# Editing a minibinder against LptC

The target was the LPS export ABC transporter periplasmic protein LptC from Candidatus Cloacimonadota.

Target sequence: MLSSCSADSLNQDTPVLEQGVADEHSEGVRMVEYRDERLDYIIEAKSMERFTDRRMMYGYQVTLTSYDKEGQVSSVIMADTTIVDDARNVVFANGNVSFKTKDGDIKTQKMFWDRNVDEIMVPTRLTLTRMGDVLRGENLRTNTKLSFAEMNTVTAEGYFDEEDFMDW

Starting binder sequence: FPLMDALPAYPDGIQFKDSDEVDENGRRLRSFDALSLVIRDNGDVVRVELVVTAPDGDILRTTFIKTGDSVKITTTVLERN

Predicted starting complex, target first:
Amino acid sequence: MLSSCSADSLNQDTPVLEQGVADEHSEGVRMVEYRDERLDYIIEAKSMERFTDRRMMYGYQVTLTSYDKEGQVSSVIMADTTIVDDARNVVFANGNVSFKTKDGDIKTQKMFWDRNVDEIMVPTRLTLTRMGDVLRGENLRTNTKLSFAEMNTVTAEGYFDEEDFMDW
Amino acid sequence: FPLMDALPAYPDGIQFKDSDEVDENGRRLRSFDALSLVIRDNGDVVRVELVVTAPDGDILRTTFIKTGDSVKITTTVLERN
Repeated sequence: MLSSCSADSLNQDTPVLEQGVADEHSEGVRMVEYRDERLDYIIEAKSMERFTDRRMMYGYQVTLTSYDKEGQVSSVIMADTTIVDDARNVVFANGNVSFKTKDGDIKTQKMFWDRNVDEIMVPTRLTLTRMGDVLRGENLRTNTKLSFAEMNTVTAEGYFDEEDFMDW
Repeated sequence: FPLMDALPAYPDGIQFKDSDEVDENGRRLRSFDALSLVIRDNGDVVRVELVVTAPDGDILRTTFIKTGDSVKITTTVLERN
């Protein structure tokens, strides 16, 4: 009786614990993250559910815009749903996934992004477009710069010069 | 990378499919199938794995590995027929 009631009553006027509890459901969300005083990314979602105890955010109809050191857009991820796992620094994207950069794009249904090492994994079928080439396959491993690509069951398309069409 | 230009003329093993589609510069569209592909941002193809049916009916795996100006070709038997 004495100890628990008195302590809890005094802490009710200081809502620090309530300020530490994030909303579990929000609509029309725009979240901005800074790192080292620089814009890192912006998440925009139709709705978002936050689970602070698990350090997880579930977003619906999501656009994630990432920025480089110069403050320019480096990539844009769009998906029907995303899961941001803050504890592991991983982003999961599901449903009509689009990843776009200045160097190309990836379209698929499921994408994993490990932000610690900048590794992108696509465990399903995908289309990778880069510099006029189109690669269709599965089990992609790459990064946000598209500086390499590894995939299986590939159909690759590209353009080539034919001798009959060249003036020489 | 112009992927098709980064694949030098290899011996038999890559079966290209050419189409009637041409781009704005008159370049023709070409495609190929592979079991796996590893490629770098400079357009170099690092590794391509193909399945080839030999004339005697054996099923072969042919691996092309490009390192700079060198190409290594390795063939193993997947299924004897």

All structures and binding outcomes described here were computed, not measured.

## 1. Position 38

The first mutant had isoleucine in place of the binder's Val38, a strand residue resting against the target's Glu150. Predicted binding was essentially unchanged, so the starting design remained the template, the best design so far and the basis for further edits. Isoleucine also met Glu150, and its extra carbon apparently added little.

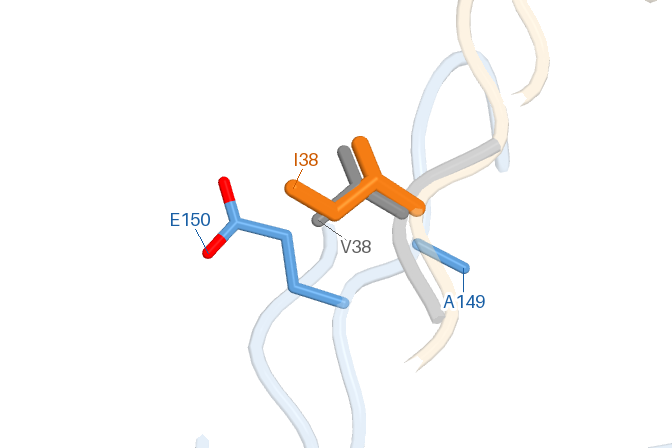
Isoleucine (orange) in place of Val38 (gray), with target residues Ala149 and Glu150 (blue). Throughout, dashed lines are the polar contacts of just the one model drawn; some don't hold up in repeat predictions, and the text doesn't count them.

## 2. Positions 29, 35 and 37

This mutant put arginine in place of Leu29, lysine in place of Leu35 and aspartate in place of Leu37, all on the binder's first strand. Leu29 had touched the target's Gly158 and Tyr159, and Leu37 its Leu135 and Val154. The backbones of Leu35 and Leu37 had hydrogen-bonded to target Thr153 and Met151, respectively.

The mutant was predicted to bind far worse and was dropped. It could not be placed reliably on the target. Burying charges where leucines had packed was plausibly costly, though no single edit could be blamed.

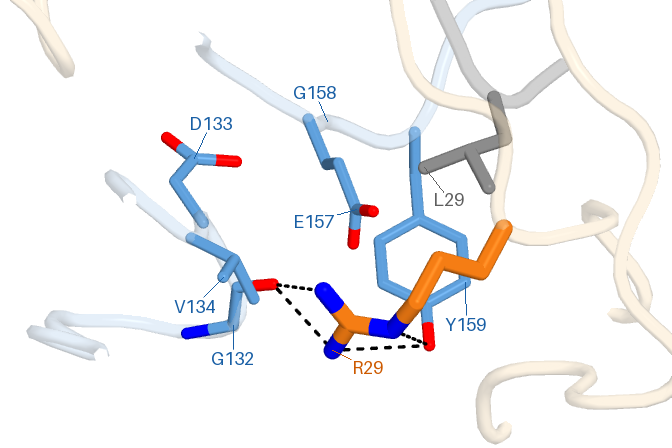
Arginine in place of Leu29, with target residues including Glu157, Gly158 and Tyr159.

## 3. Positions 1, 29 and 32

Tyrosine went in place of Phe1, isoleucine in place of Leu29 and tyrosine in place of Phe32. Phe1 had grazed the target's Arg130, Met131 and Asp133, while Leu29 lay against its Gly158 and Tyr159. Phe32 had both packed against target Ala156 and paired with its backbone.

The predicted loss was large, and the template stood. No dependable arrangement of the complex emerged to explain why such conservative edits together cost so much.

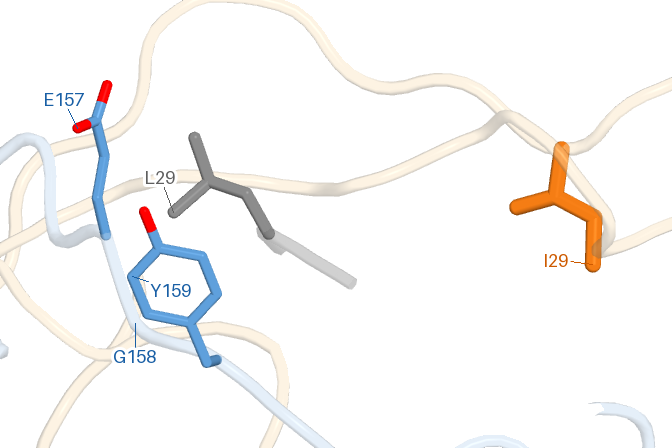
Isoleucine in place of Leu29, overlaid on the template's pose beside target Glu157, Gly158 and Tyr159.

## 4. Positions 1, 21 and 37

The edits were lysine in place of Phe1, isoleucine in place of Glu21 and serine in place of Leu37. Phe1 had made only glancing contacts, the loop residue Glu21 had hydrogen-bonded to target Tyr159, and Leu37 had nestled against target Leu135 and Val154.

This mutant scored far below the template and was discarded. Its binding geometry was uncertain. Small, polar serine probably covered the hydrophobic patch poorly, but the other edits may also have contributed.

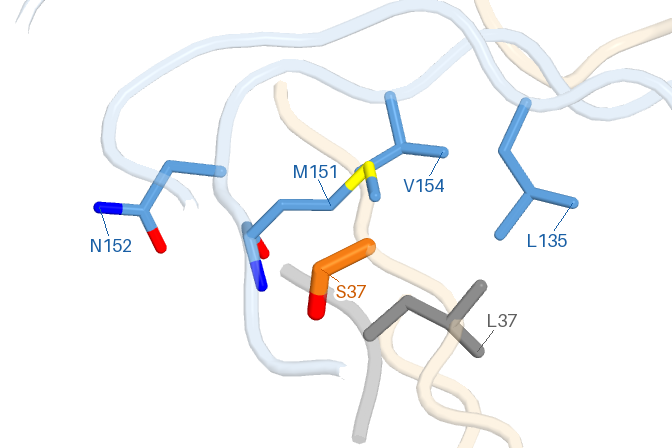
Serine in place of Leu37, overlaid on the template's pose near target Leu135, Met151, Asn152 and Val154.

## 5. Position 38

The sole edit was threonine in place of Val38, which had leaned on the target's Glu150. Predicted binding was far stronger, and this mutant became the template. Threonine, similar in shape to valine but with a hydroxyl replacing a methyl, still lay against Glu150. No new hydrogen bond appeared, so the contacts left the gain unexplained.

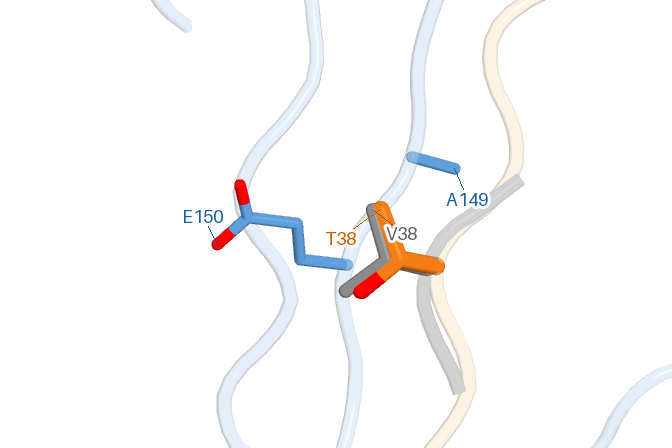
Threonine in place of Val38, beside target Ala149 and Glu150.

## 6. Position 30

Lysine was put in place of Arg30, a strand residue that had paired with the backbone of target Gly158 and touched target Phe160. The mutant was predicted to bind worse and was set aside. Lysine kept those contacts and also reached target Phe165. Arginine's flat guanidinium group may have suited this aromatic surface better than lysine's amine did.

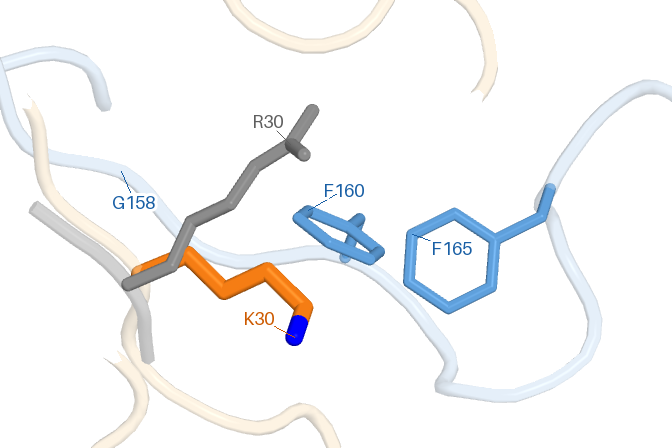
Lysine in place of Arg30, with target Gly158, Phe160 and Phe165.

## 7. Positions 29, 66 and 70

This mutant carried methionine in place of Leu29, tyrosine in place of Lys66 and aspartate in place of Ser70. Leu29 had covered target Glu157, Gly158 and Tyr159. On other binder strands, Lys66 had no lasting target contact and Ser70 only brushed target Trp168.

It scored about level with the template, which was retained. Methionine covered the same residues, suggesting that another flexible hydrophobic side chain could serve, while Tyr66 and Asp70 held no steady contacts. Elsewhere, binder Met4 and Arg40 picked up contacts with target Asp133 and Phe148, respectively, and binder Asp41 lost a salt bridge to target Arg130.

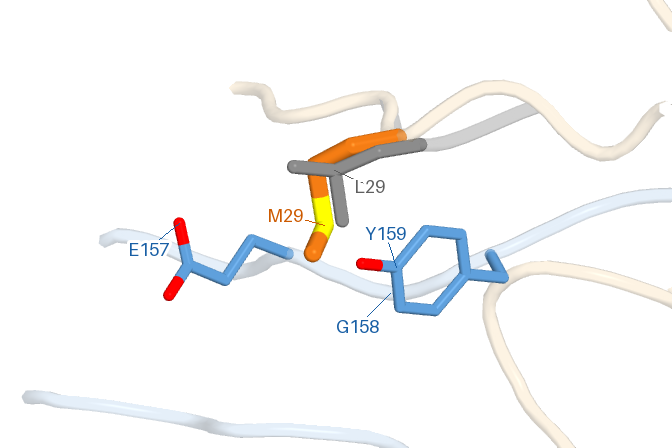
Methionine in place of Leu29, with target Glu157, Gly158 and Tyr159.

## 8. Position 25

Aspartate went in place of Asn25, a binder loop residue with no persistent partner on the target. Predicted binding hardly moved, and the edit was not kept. Aspartate found no partner either, which probably explained why the added charge mattered so little.

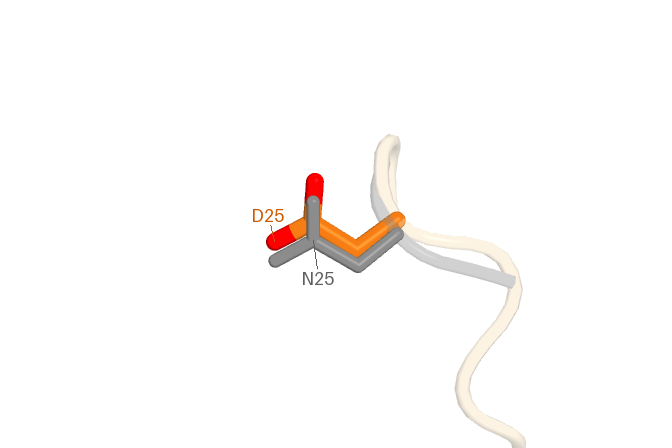
Aspartate in place of Asn25, with no target residue near enough to be shown.

## 9. Positions 6, 23 and 25

The binder's loops received isoleucine in place of Ala6, asparagine in place of Asp23 and aspartate in place of Asn25. Of the old residues, only Asp23 had consistently touched the target, at Tyr159.

The result was a predicted gain, and all three edits joined Thr38 in the template. Asn23 still met Tyr159 and the other two stayed unengaged, so the contacts offered no explanation. Since Asp25 alone had been neutral, the benefit presumably came from another edit or from the combination.

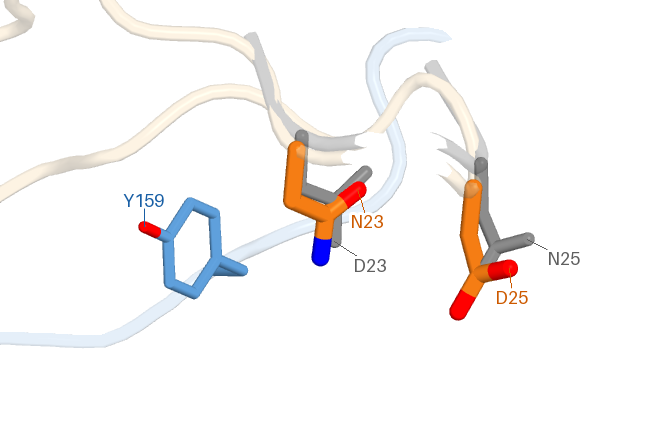
Asparagine in place of Asp23 and aspartate in place of Asn25, with target Tyr159.

## 10. Positions 3, 10 and 21

These loop edits were tyrosine in place of Leu3, phenylalanine in place of Tyr10 and aspartate in place of Glu21. Leu3's backbone had hydrogen-bonded to target Asp133, Tyr10 had touched target Phe165, and Glu21 had packed against and hydrogen-bonded to target Tyr159.

Predicted binding was much weaker, leaving the template in place. Asp21 kept its contacts, but Phe10 lost hold of Phe165, and Tyr3 traded the backbone bond for packing against target Arg130 and Leu135. Binder Asp18 and Arg28 also came off target Phe160, and binder Arg40 approached the like-charged target Arg141. Together, the edits seemed to have shifted the wider interface.

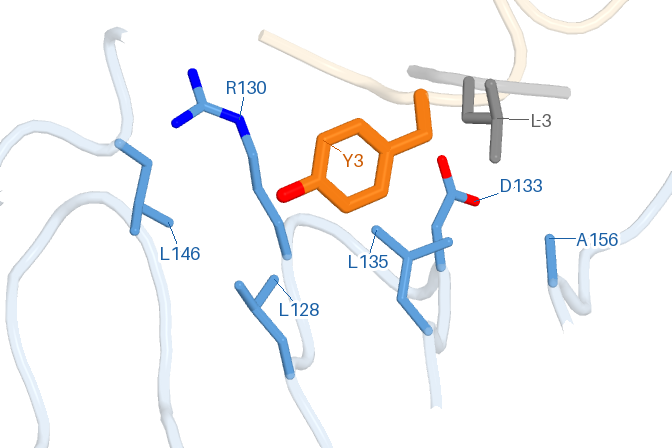
Tyrosine in place of Leu3, with target residues including Arg130, Asp133 and Leu135.

## 11. Positions 1, 2 and 34

The mutant had aspartate in place of Phe1, tyrosine in place of Pro2 and serine in place of Ala34. In the template, Phe1's backbone bonded to target Arg130, Pro2 rested on target Met131, and Ala34 paired with the backbone of target Val154.

It scored below the template and was not adopted. Tyr2 and Ser34 preserved their predecessors' contacts, whereas Asp1 only skimmed Arg130 and Met131. A looser binder N-terminus was one possible cause.

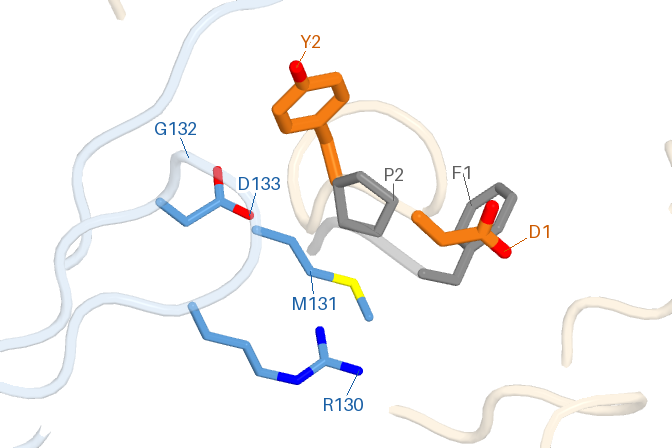
Tyrosine in place of Pro2 and aspartate in place of Phe1, beside target Arg130 through Asp133.

## 12. Positions 3, 36 and 37

Alanine went in place of Leu3, glutamate in place of Ser36 and lysine in place of Leu37. Leu3's backbone had bonded to target Asp133, Ser36 had lightly touched target Met151, Asn152 and Val154, and Leu37 had covered target Leu135 and Val154.

A large predicted loss followed, and the edits were dropped. No trustworthy bound structure was obtained. Lysine's charge probably suited the hydrophobic patch poorly, although its effect was not isolated.

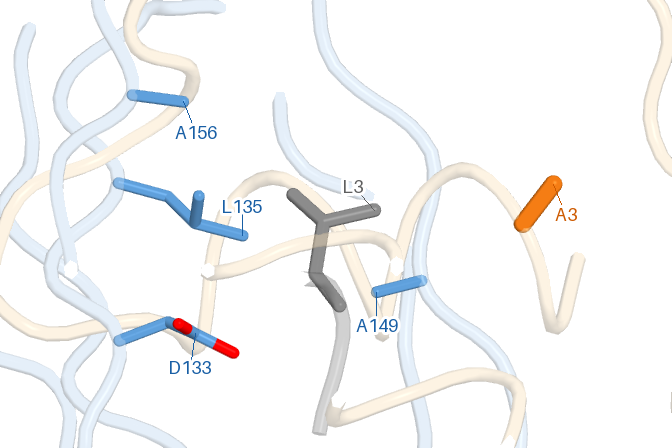
Alanine in place of Leu3, overlaid on the template's pose with target Asp133, Leu135, Ala149 and Ala156.

## 13. Positions 10, 34 and 37

This mutant combined asparagine in place of Tyr10, leucine in place of Ala34 and histidine in place of Leu37. The old residues had engaged, respectively, the target's Phe165, its Val154 backbone, and its Leu135 and Val154 patch.

It was predicted to bind far worse, so the template stayed. Backbone pairing survived and Leu34 packed against Val154, but His37 no longer did. Asn10 lost Phe165, and binder Glu21 lost its hydrogen bond to target Tyr159. Strand pairing apparently could not make up for the altered side-chain fit.

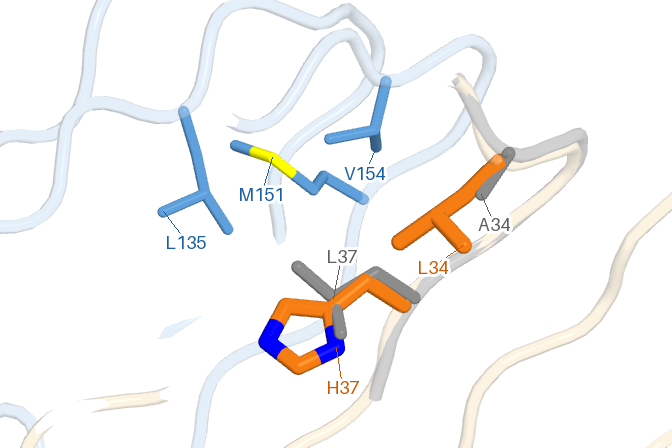
Histidine in place of Leu37 and leucine in place of Ala34, with target Leu135, Met151 and Val154.

## 14. Positions 27, 38 and 40

The edits were glutamate in place of Arg27, valine in place of Thr38 and leucine in place of Arg40. From its loop, Arg27 had hydrogen-bonded to the backbone of target Tyr159 and lain against that residue and Phe160. Thr38 had grazed target Ala149 and Glu150, and Arg40 had rested on target Phe148.

The mutant scored far below the template and was rejected. Glu27 lost the hydrogen bond and lay against target Asp161, which may have repelled it. Val38 met Glu150, while Leu40 scarcely reached Phe148. Undoing the earlier threonine edit may also have been costly.

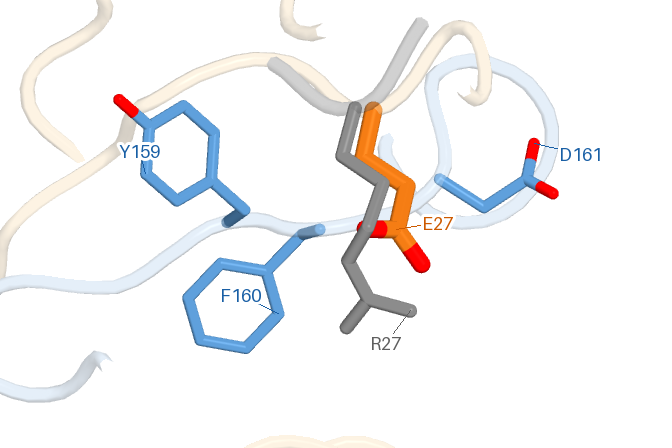
Glutamate in place of Arg27, with target Tyr159, Phe160 and Asp161.

## 15. Position 38

Phenylalanine was put in place of Thr38, which had only brushed target Ala149 and Glu150. There was no clear predicted gain or loss, and threonine stayed. The ring lay against target Phe148 and Glu150. Its tolerance suggested that this position had room to spare and did not require a hydroxyl.

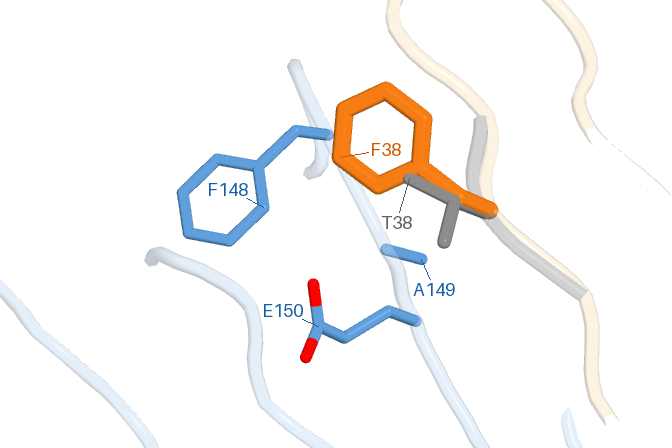
Phenylalanine in place of Thr38, with target Phe148, Ala149 and Glu150.

## 16. Position 33

Threonine went in place of Asp33, a strand residue that had hydrogen-bonded to target Thr155. Predicted binding was far weaker, and aspartate was retained. Thr33 touched Thr155 without forming the bond. Because this edit stood alone, it pointed to the carboxylate's hydrogen bond, or perhaps its charge, as important.

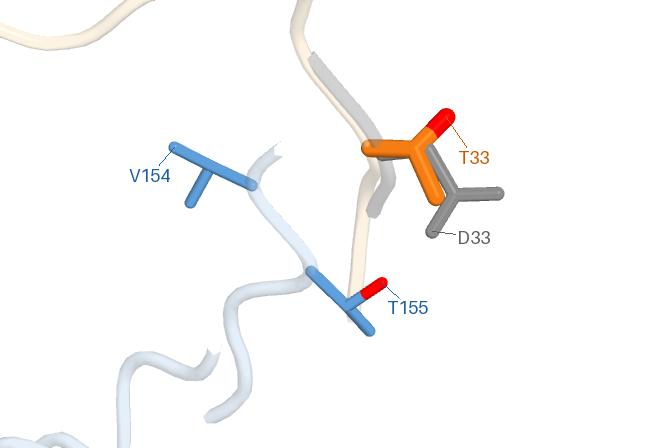
Threonine in place of Asp33, with target Val154 and Thr155.

## The resulting design and the target's preferences

The best design was mutant 9, carrying Ile6, Asn23, Asp25 and the inherited Thr38. It was predicted to bind far better than the start, with a confidently modelled interface.

Final binder sequence: FPLMDILPAYPDGIQFKDSDEVNEDGRRLRSFDALSLTIRDNGDVVRVELVVTAPDGDILRTTFIKTGDSVKITTTVLERN

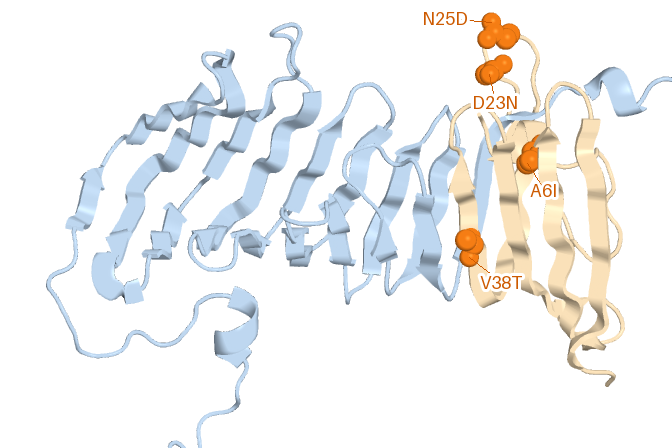
The final complex, with the target pale blue, the binder pale orange and side chains that differ from the start as orange spheres.

The predictions favored a binder strand, Arg28 to Asp41, paired backbone to backbone with the target between Phe160 and Ser147, with salt bridges at its ends to target Glu162 and Arg130. Single edits supported aspartate at binder position 33 facing target Thr155, arginine over lysine at 30 against target Phe160, and threonine over valine at 38, where phenylalanine served about as well as threonine.

Less directly, combined edits favored leucine at binder position 37 on target Leu135 and Val154, leucine or methionine at 29, arginine at 27, and Ile6, Asn23 and Asp25 as a set. The predictions argued against polar or charged residues at 37, since every mutant carrying one scored far below its template, and against disturbing the contacts of the binder's N-terminus and Tyr10.